# Substitutions in an antibody Fv against the molybdopterin synthase sulfur carrier subunit

Target, the bacterial molybdopterin synthase sulfur carrier subunit: MADIEVRTYATLLKYLPGLDLKEGKKISAKEGLTIQGLLHQLGIPEKETKIIIVNGVHAELSCLLKDGDRVAIFPPVAGGAS

Starting Fv, with heavy (HC) and light (LC) chains each numbered sequentially: VH: QVQLVQSGAEVKKPGSSVKVSCKASGGTFEQMMFSWVRQAPGQGLEWMGWIIVIVDATNYAQKFQGRVIITADESSNTAYMELNSLKSEDTAVYYCAKDMSLLGGEDDDDDDDDEEIWGQGTMVTVSS VL: DIVLTQTPLSLPVSLGDQASISCRSSQSLLESNGSTDLHWYLQKPGQSPKLLIYKVSNRASGVPDRFSGSGSGTDFTLKISRVEAEDLGVYFCSQTYDPRRYTFGAGTKLELK

Backbone model:
């Protein structure tokens, strides 16, 4: 089992009610769970996400999660290239 | 309104480093995302990387991986781009650009903070 | 990397002409949510790039309605219905579909004949 610290932002806050952004939300999961699997476990529609950060680095949906990972999930938004 | 003001032009020798600053005024700095984009003389635009300030997360173009460091300092509302081991082909104008579209404020009708804004550019000349 | 190919690279016009600039992507930019992160910029001489059109067809704040964007999948077009002197400069398409690797087209210079 792995303990994952999850934060959602903007329009995704509704999927983690009671989230304290300072502490994050602790999620227990099997080691080897993917980010895609984490989204499914949390009820977050994949199509409502755009950027996912694991331990300060952009990660793909296929990224495997491990104990102590920190995950930040950002939605797609309006706007252009930076 | 948000404005981005970059540090002044620099002349550097090959093998040295440069650190360009990008000071934001207005808006909420911790909710900003910055990209750094460069343009060699007479050339097109080349994306270098971005930073998401609130989570201190960076992503770098493969070409610059290992030579570029992008940081943000919330106490001074300033983003930085440092490029190491400079070569003559690094001579370019370096731009910072703010894109708040990935962070909150959209659902609060704060459209002024969602505009994409570019700094004025910083010329870095690398010559022996 | 997603390659954006702009045509033409140079577009000589007379003031009042309609102008059309193409951007072709090496892969589809259509997201599963139906959005497409393809954008257009204008860089006037001596200035920073400025966002004109975001997500294919949405004009940025302050952009005149003579600018329009269209397209889908891999093929995108920027049109200027009546070119004015202030429209001269270099136009870039860009994509933020792949957050690891933002890319730009090579640019199209809109210039007087």
């Amino acid at each position: 089992m792995a303990d994952i610290e999850v934060r959602t932002y903007a329009t995704l806050l509704k999927y983690l009610p009671g989230l304290d952004l300072k502490e994050g939300k602790k999620i227990s999961a099997k080691e080897g769970l993917t980010i895609q699997g984490l989204l499914h476990q949390l009820g977050i529609p994949e199509k409502e996400t755009k950027i996912i950060i694991v331990n300060g680095v952009h990660a793909e949906l296929s990224c495997l999660l491990k104990d102590g990972d920190r995950v930040a999930i950002f939605p797609p938004v309006a706007g252009g290239a930076s | 309104q948000v404005q981005l003001v970059q540090s002044g032009a620099e002349v550097k020798k090959p093998g040295s480093s440069v650190k360009v600053s990008c000071k934001a005024s207005g808006g909420t700095f911790e909710q900003m995302m910055f990209s750094w984009v460069r343009q060699a003389p007479g050339q097109g635009l080349e994306w270098m990387g971005w930073i998401i300030v609130i989570v201190d997360a960076t992503n770098y173009a493969q070409k610059f991986q290992g030579r570029v460091i992008i940081t943000a300092d919330e106490s001074s509302n300033t983003a930085y781009m440092e490029l190491n081991s400079l070569k003559s082909e690094d001579t370019a104008v370096y731009y910072c650009a703010k894109d708040m579209s990935l962070l909150g404020g959209e659902d609060d009708d704060d459209d002024d903070d969602d505009e994409e804004i570019w700094g004025q550019g910083t010329m870095v000349t690398v010559s022996s | 990397d997603i390659v954006l190919t702009q045509t033409p690279l140079s577009l000589p016009v007379s003031l009042g002409d309609q102008a059309s600039i193409s951007c072709r992507s090496s892969q589809s930019l259509l997201e599963s949510n139906g959005s497409t992160d393809l954008h257009w910029y204008l860089q006037k001489p001596g200035q920073s790039p400025k966002l004109l059109i975001y997500k294919v067809s949405n004009r940025a704040s302050g952009v005149p309605d003579r600018f329009s964007g269209s397209g889908s999948g891999t093929d995108f077009t920027l049109k200027i219905s009546r070119v004015e002197a202030e429209d001269l400069g270099v136009y870039f398409c860009s994509q933020t579909y792949d957050p690891r690797r933002y890319t730009f087209g090579a640019g199209t210079k809109l210039e007087l004949k």

All structures and binding changes were computational predictions, not measurements.

Candidate 1 combined HC Leu102Arg, HC Glu106Asp and LC Pro99Val. The leucine had rested on target Val77, the glutamate had grazed it, and the proline had met target Ile51. The set was predicted to stabilize the complex and became the baseline. The valine reached target Lys50, Ile51 and His58, the arginine found no steady partner, and the aspartate brushed target Leu13. HC Val37 and Asp99 also engaged the target's tail. Broader packing by valine may have helped, though its contribution was not isolated.

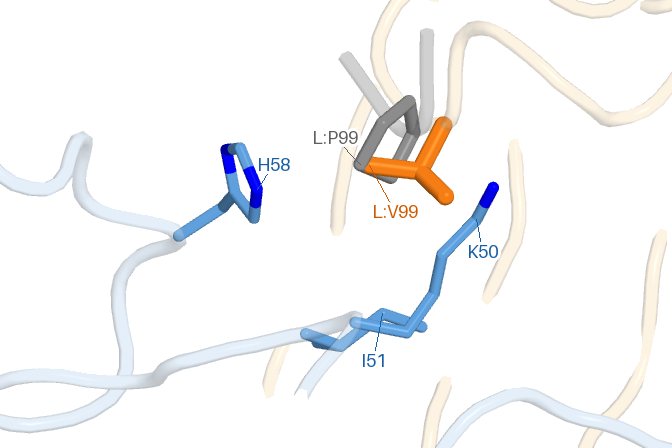
LC Pro99Val beside target Lys50, Ile51 and His58, with the old side chain gray, the new orange and target residues blue. Dashes in these pictures mark polar contacts in a single prediction; a bond that most other predictions lack is treated as absent in the text.

Candidate 2 introduced HC Ile54Leu, LC Asn33Leu and LC Tyr102Asp. The isoleucine had spanned target Tyr9 and Phe74, the asparagine had hydrogen-bonded to the target's Lys47 backbone, and the tyrosine had skimmed target Ala81 and Ser82. Together they were predicted to destabilize the complex severely. HC Leu54 lost Phe74, LC Leu33 could not supply the hydrogen bond, and tail contacts disappeared. Altered branching and lost polar bonding both plausibly contributed.

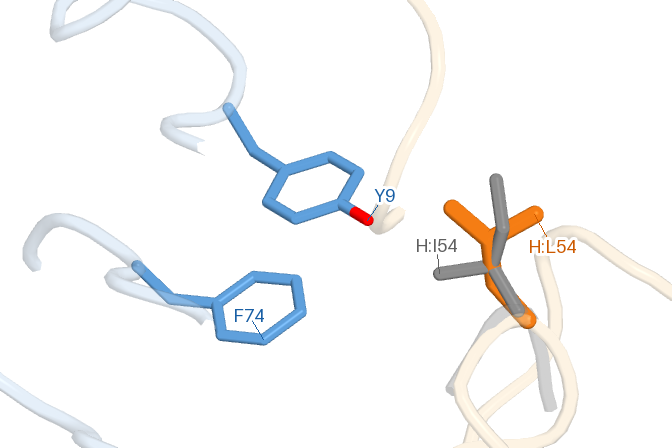
HC Ile54Leu with target Tyr9 and Phe74.

Candidate 3 paired HC Met100Arg with HC Gly104Pro in CDR-H3, where methionine had lain against target Ala78 and Gly79, and glycine had grazed target Tyr9. The prediction was a less stable complex. Proline settled against target Tyr9 and Ala10, but arginine only brushed target Val77 and Gly80, and HC Val37 and Asp99 released the tail. Those losses may have outweighed the gains in this version of the loop.

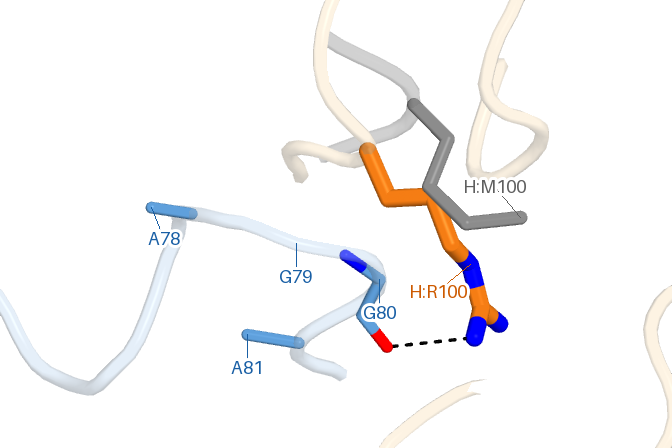
HC Met100Arg alongside target Ala78 through Ala81.

Candidate 4 carried HC Trp50Val and HC Asp106Ile. The CDR-H2 tryptophan had covered target Ile51, whereas the aspartate had hardly reached target Leu13. Strong destabilization was predicted. The Fv could not be placed with confidence, leaving no new contacts to interpret. Removing the broad indole ring from a hydrophobic contact seemed the likelier cause.

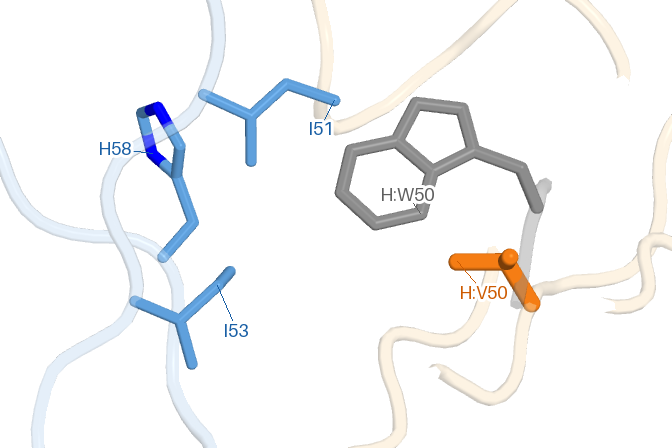
HC Trp50Val with target Ile51, Ile53 and His58.

Candidate 5 made the substitutions HC Ser35Asn, HC Ser101Thr and LC Asp37Asn. HC Ser35 had touched target Ser82, HC Ser101 had contacted target Val77 and Ala78, and the aspartate had formed a salt bridge with target Lys50. These were predicted to destabilize the complex. HC Asn35 added target Ala81 and threonine kept a hydrogen bond to the Ala78 backbone, but LC Asn37 scarcely met Lys50. Neutralizing that lysine's partner probably cost stability.

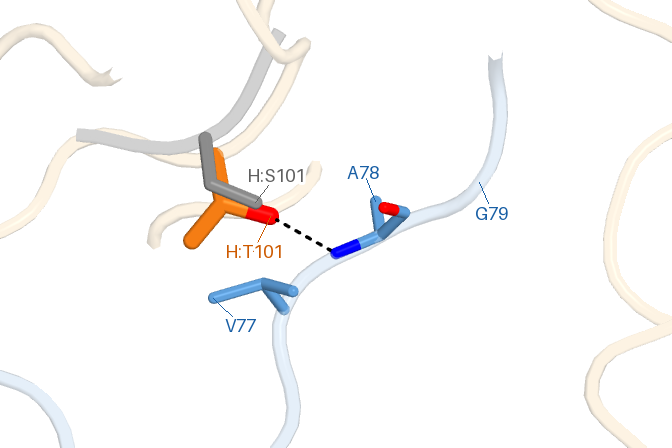
HC Ser101Thr near target Val77, Ala78 and Gly79.

Candidate 6 joined HC Asp99Glu to LC Ser32Ala. The aspartate had hydrogen-bonded to the target's Ala81 backbone, and the serine had lightly touched target Lys47. The pair was predicted to stabilize the complex and was carried forward. Glutamate held no steady contact and alanine remained marginal, while HC Met33 gained packing against target Ile51, and LC Asn33 against Lys47. Other contacts with the tail were lost, so the gain had no clear structural explanation.

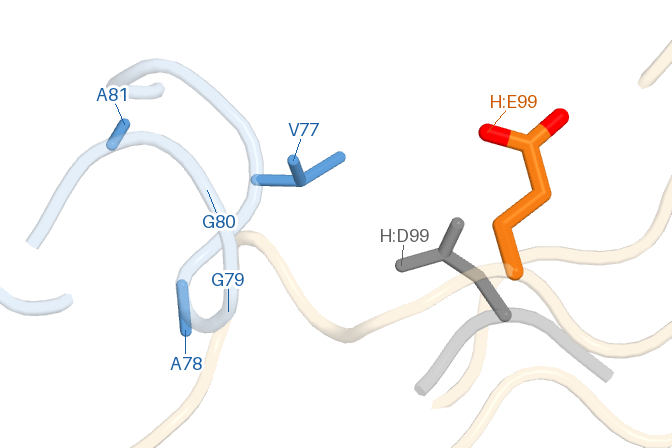
HC Asp99Glu alongside target Val77 through Ala81.

Candidate 7 combined HC Ile54Leu with LC Asp37Gln, altering the contact with target Tyr9 and Phe74 and the salt bridge to target Lys50. A large loss of stability was predicted. Leucine again retained only Tyr9, and glutamine merely skimmed target Lys50 and Pro76. Isoleucine's branching apparently suited the two aromatic rings better, although the missing charge could also have accounted for the result.

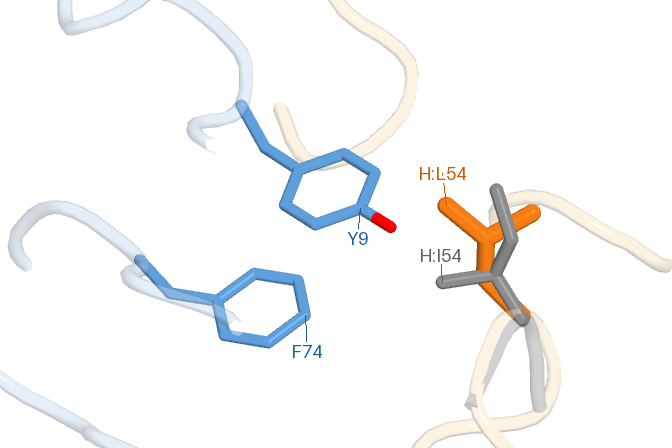
HC Ile54Leu beside target Tyr9 and Phe74.

Candidate 8 introduced HC Ser101Pro, LC Asp37Glu and LC Tyr54Ser. The serine had shared a backbone hydrogen bond with target Ala78, the aspartate had paired with target Lys50, and the framework tyrosine had covered target Gly79 and Gly80. This set was predicted to destabilize the complex. Proline, which lacks an amide hydrogen, touched target Val77 without that bond, and LC Ser54 kept only Gly79. Glutamate lost the salt bridge despite its charge, suggesting that length mattered too.

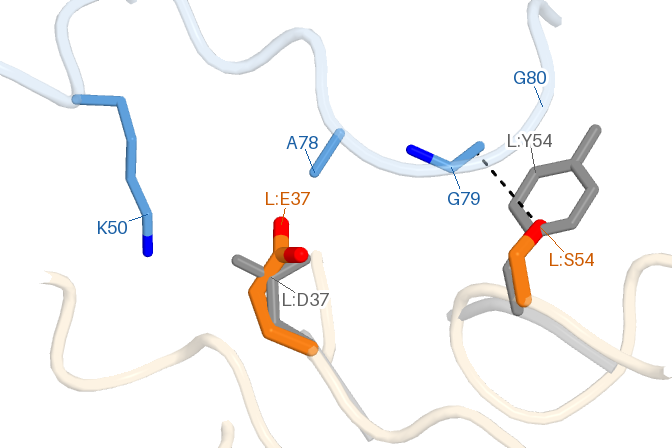
LC Tyr54Ser and Asp37Glu with target Lys50 and Ala78 through Gly80.

Candidate 9 carried HC Leu103Ile and HC Gly105Arg. Leucine had leaned on target Tyr9 and Phe74, with glycine just reaching target Ala10. Predicted stability was essentially unchanged, and the baseline stood. Isoleucine preserved both aromatic contacts and arginine found no lasting partner, consistent with little change at the interface.

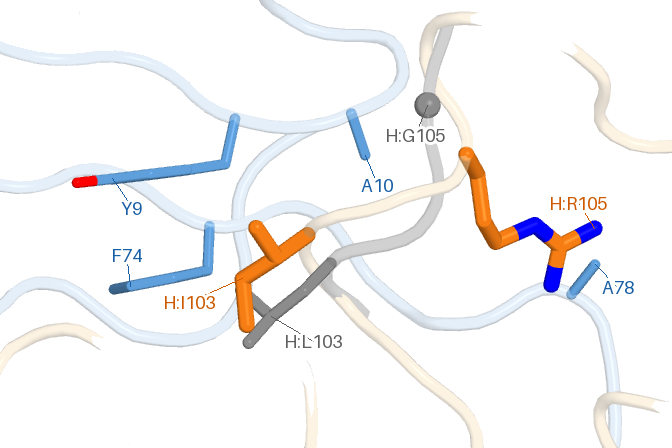
HC Leu103Ile and Gly105Arg near target Tyr9, Ala10 and Phe74.

Candidate 10 brought together HC Leu103Ala, LC Asn33Tyr and LC Arg100His. Leucine had contacted target Tyr9 and Phe74, asparagine had bonded to the target's Lys47 backbone, and arginine had lain against target His58 while pairing with Glu60. The complex was predicted to be much less stable. Alanine lost Tyr9, tyrosine met target Glu46 and Lys47 without the bond, and histidine hydrogen-bonded to His58 and Glu60. A largely neutral histidine probably replaced the salt bridge poorly, though any of these losses could have mattered.

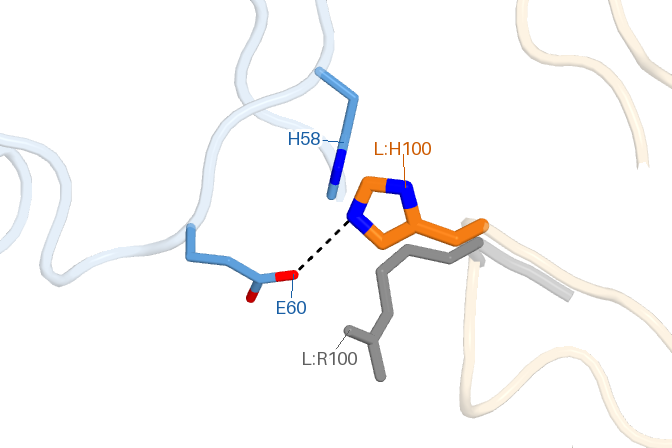
LC Arg100His with target His58 and Glu60.

Candidate 11 paired HC Arg102Pro with HC Gly104Pro. In this baseline the arginine lay against target Ile51 and Val77, and the glycine grazed target Ala10. The substitutions were predicted neither to stabilize nor to destabilize the complex appreciably, and were not kept. HC Pro102 met target Phe74 and Val77 while HC Pro104 rested on Ala10, apparently an even exchange of packing.

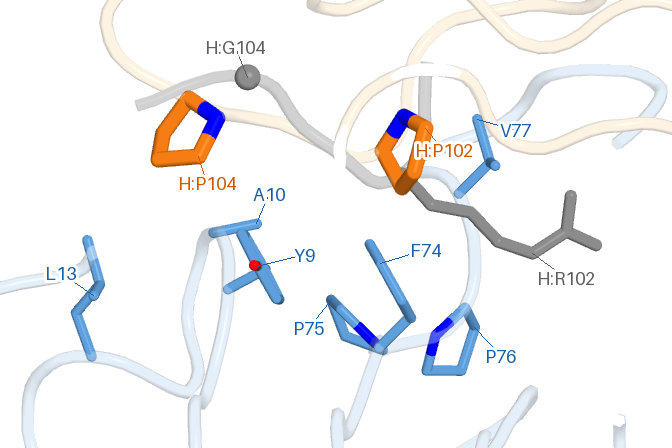
HC Arg102Pro and Gly104Pro near target Ala10, Phe74 and Val77.

Candidate 12 made the reversion HC Arg102Leu alongside LC Tyr97His. Arginine had touched target Ile51 and Val77, and the tyrosine's backbone had hydrogen-bonded to target Lys50. Predicted stability stayed level, so the baseline remained. Leucine contacted target Phe74 instead, and histidine kept the bond, presumably because a main-chain interaction depended little on the side chain.

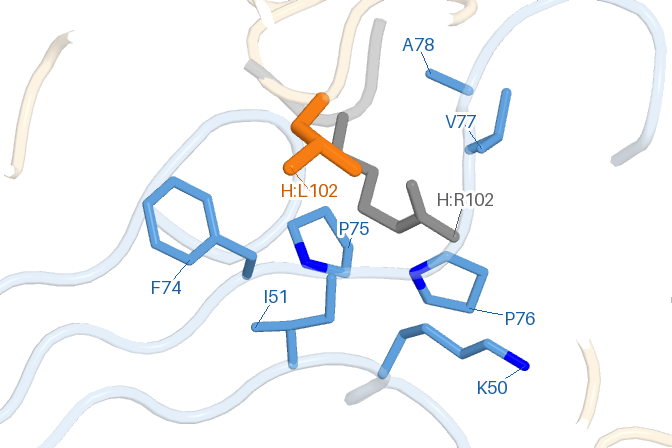
HC Arg102Leu with target Ile51, Phe74 and Val77.

Candidate 13 changed consecutive CDR-H3 residues through HC Met100Arg, Ser101Trp and Arg102Pro. Methionine had touched target Gly79, serine had bonded to the target's Ala78 backbone, and arginine had met target Ile51 and Val77. The trio was predicted to stabilize the complex and became the baseline. In a shifted pose, tryptophan covered target Ile51 and Phe74, proline met target Pro75 and Val77, and HC Arg100 contacted Val77 and hydrogen-bonded to the Ala78 backbone. The arginine and proline had appeared earlier without a gain, which pointed to the large aromatic ring on this hydrophobic patch, or to cooperation among all three.

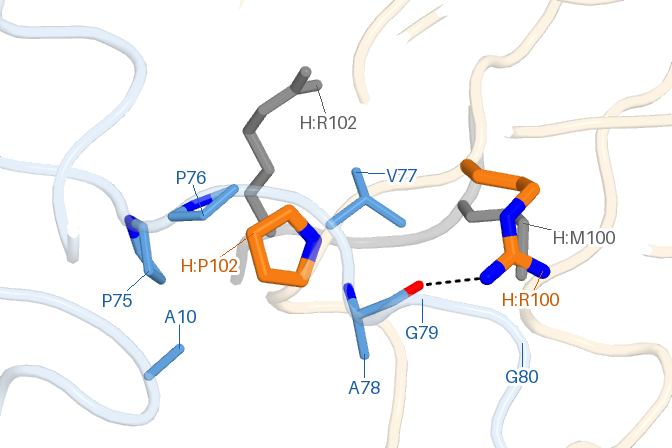
HC Arg102Pro and Met100Arg alongside target Pro75 through Gly80.

Candidate 14 combined HC Trp101Tyr with LC Arg100Gly. Tryptophan had covered target Ile51 and Phe74, and arginine had engaged target His58 and Glu60. Marked destabilization was predicted. Tyrosine kept the tryptophan's partners, added target Pro75 and Val77, and hydrogen-bonded to the target backbone, whereas glycine only grazed His58. The lost Glu60 salt bridge was therefore the likelier cause, in line with candidate 10.

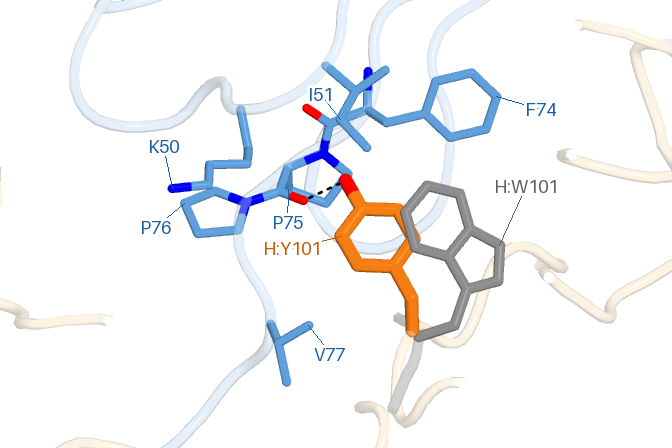
HC Trp101Tyr with target Ile51 and Phe74 through Val77.

Candidate 15 introduced HC Ile54Ser, HC Asp56Asn and LC Asp37Glu. Isoleucine had spanned target Tyr9 and Phe74, HC Asp56 had brushed target Gly56, and LC Asp37 had paired with target Lys50. The set was predicted to destabilize the complex. Serine retained only a glancing contact with Phe74, asparagine stayed peripheral, and glutamate again failed to form the salt bridge. Lost hydrophobic packing and a misplaced charge were both plausible causes.

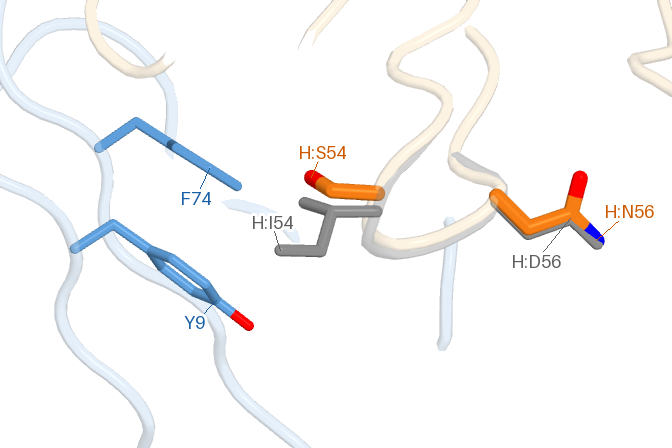
HC Ile54Ser and Asp56Asn near target Tyr9 and Phe74.

The best design was candidate 13, with a confidently modelled interface and a complex predicted to be far more stable than the starting one. It carried HC Asp99Glu, Met100Arg, Ser101Trp, Leu102Pro and Glu106Asp, with LC Ser32Ala and Pro99Val.

Its sequence: VH: QVQLVQSGAEVKKPGSSVKVSCKASGGTFEQMMFSWVRQAPGQGLEWMGWIIVIVDATNYAQKFQGRVIITADESSNTAYMELNSLKSEDTAVYYCAKERWPLGGDDDDDDDDDEEIWGQGTMVTVSS VL: DIVLTQTPLSLPVSLGDQASISCRSSQSLLEANGSTDLHWYLQKPGQSPKLLIYKVSNRASGVPDRFSGSGSGTDFTLKISRVEAEDLGVYFCSQTYDVRRYTFGAGTKLELK

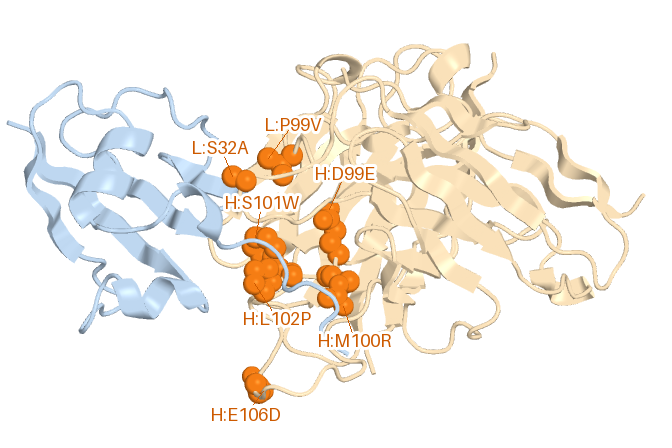
The final complex, with the target pale blue, the binder pale orange and side chains that differ from the start as orange spheres.

The predictions favored hydrophobic cover over target Tyr9, Ile51, Phe74 and Val77, supplied by aromatic HC Trp50 and Trp101, branched HC Ile54 and LC Val99, and compact HC Pro102. Beside that patch they favored a short acid at LC 37 for target Lys50, arginine at LC 100 for target Glu60, and a hydrogen-bonding asparagine at LC 33 for the target's Lys47 backbone. HC 102 and LC 97 appeared more tolerant. They disfavored shrinking HC Trp50, replacing HC Ile54 with leucine or serine, neutralizing or lengthening LC Asp37, and removing the charge of LC Arg100, although each preference was inferred from substitutions made in combination.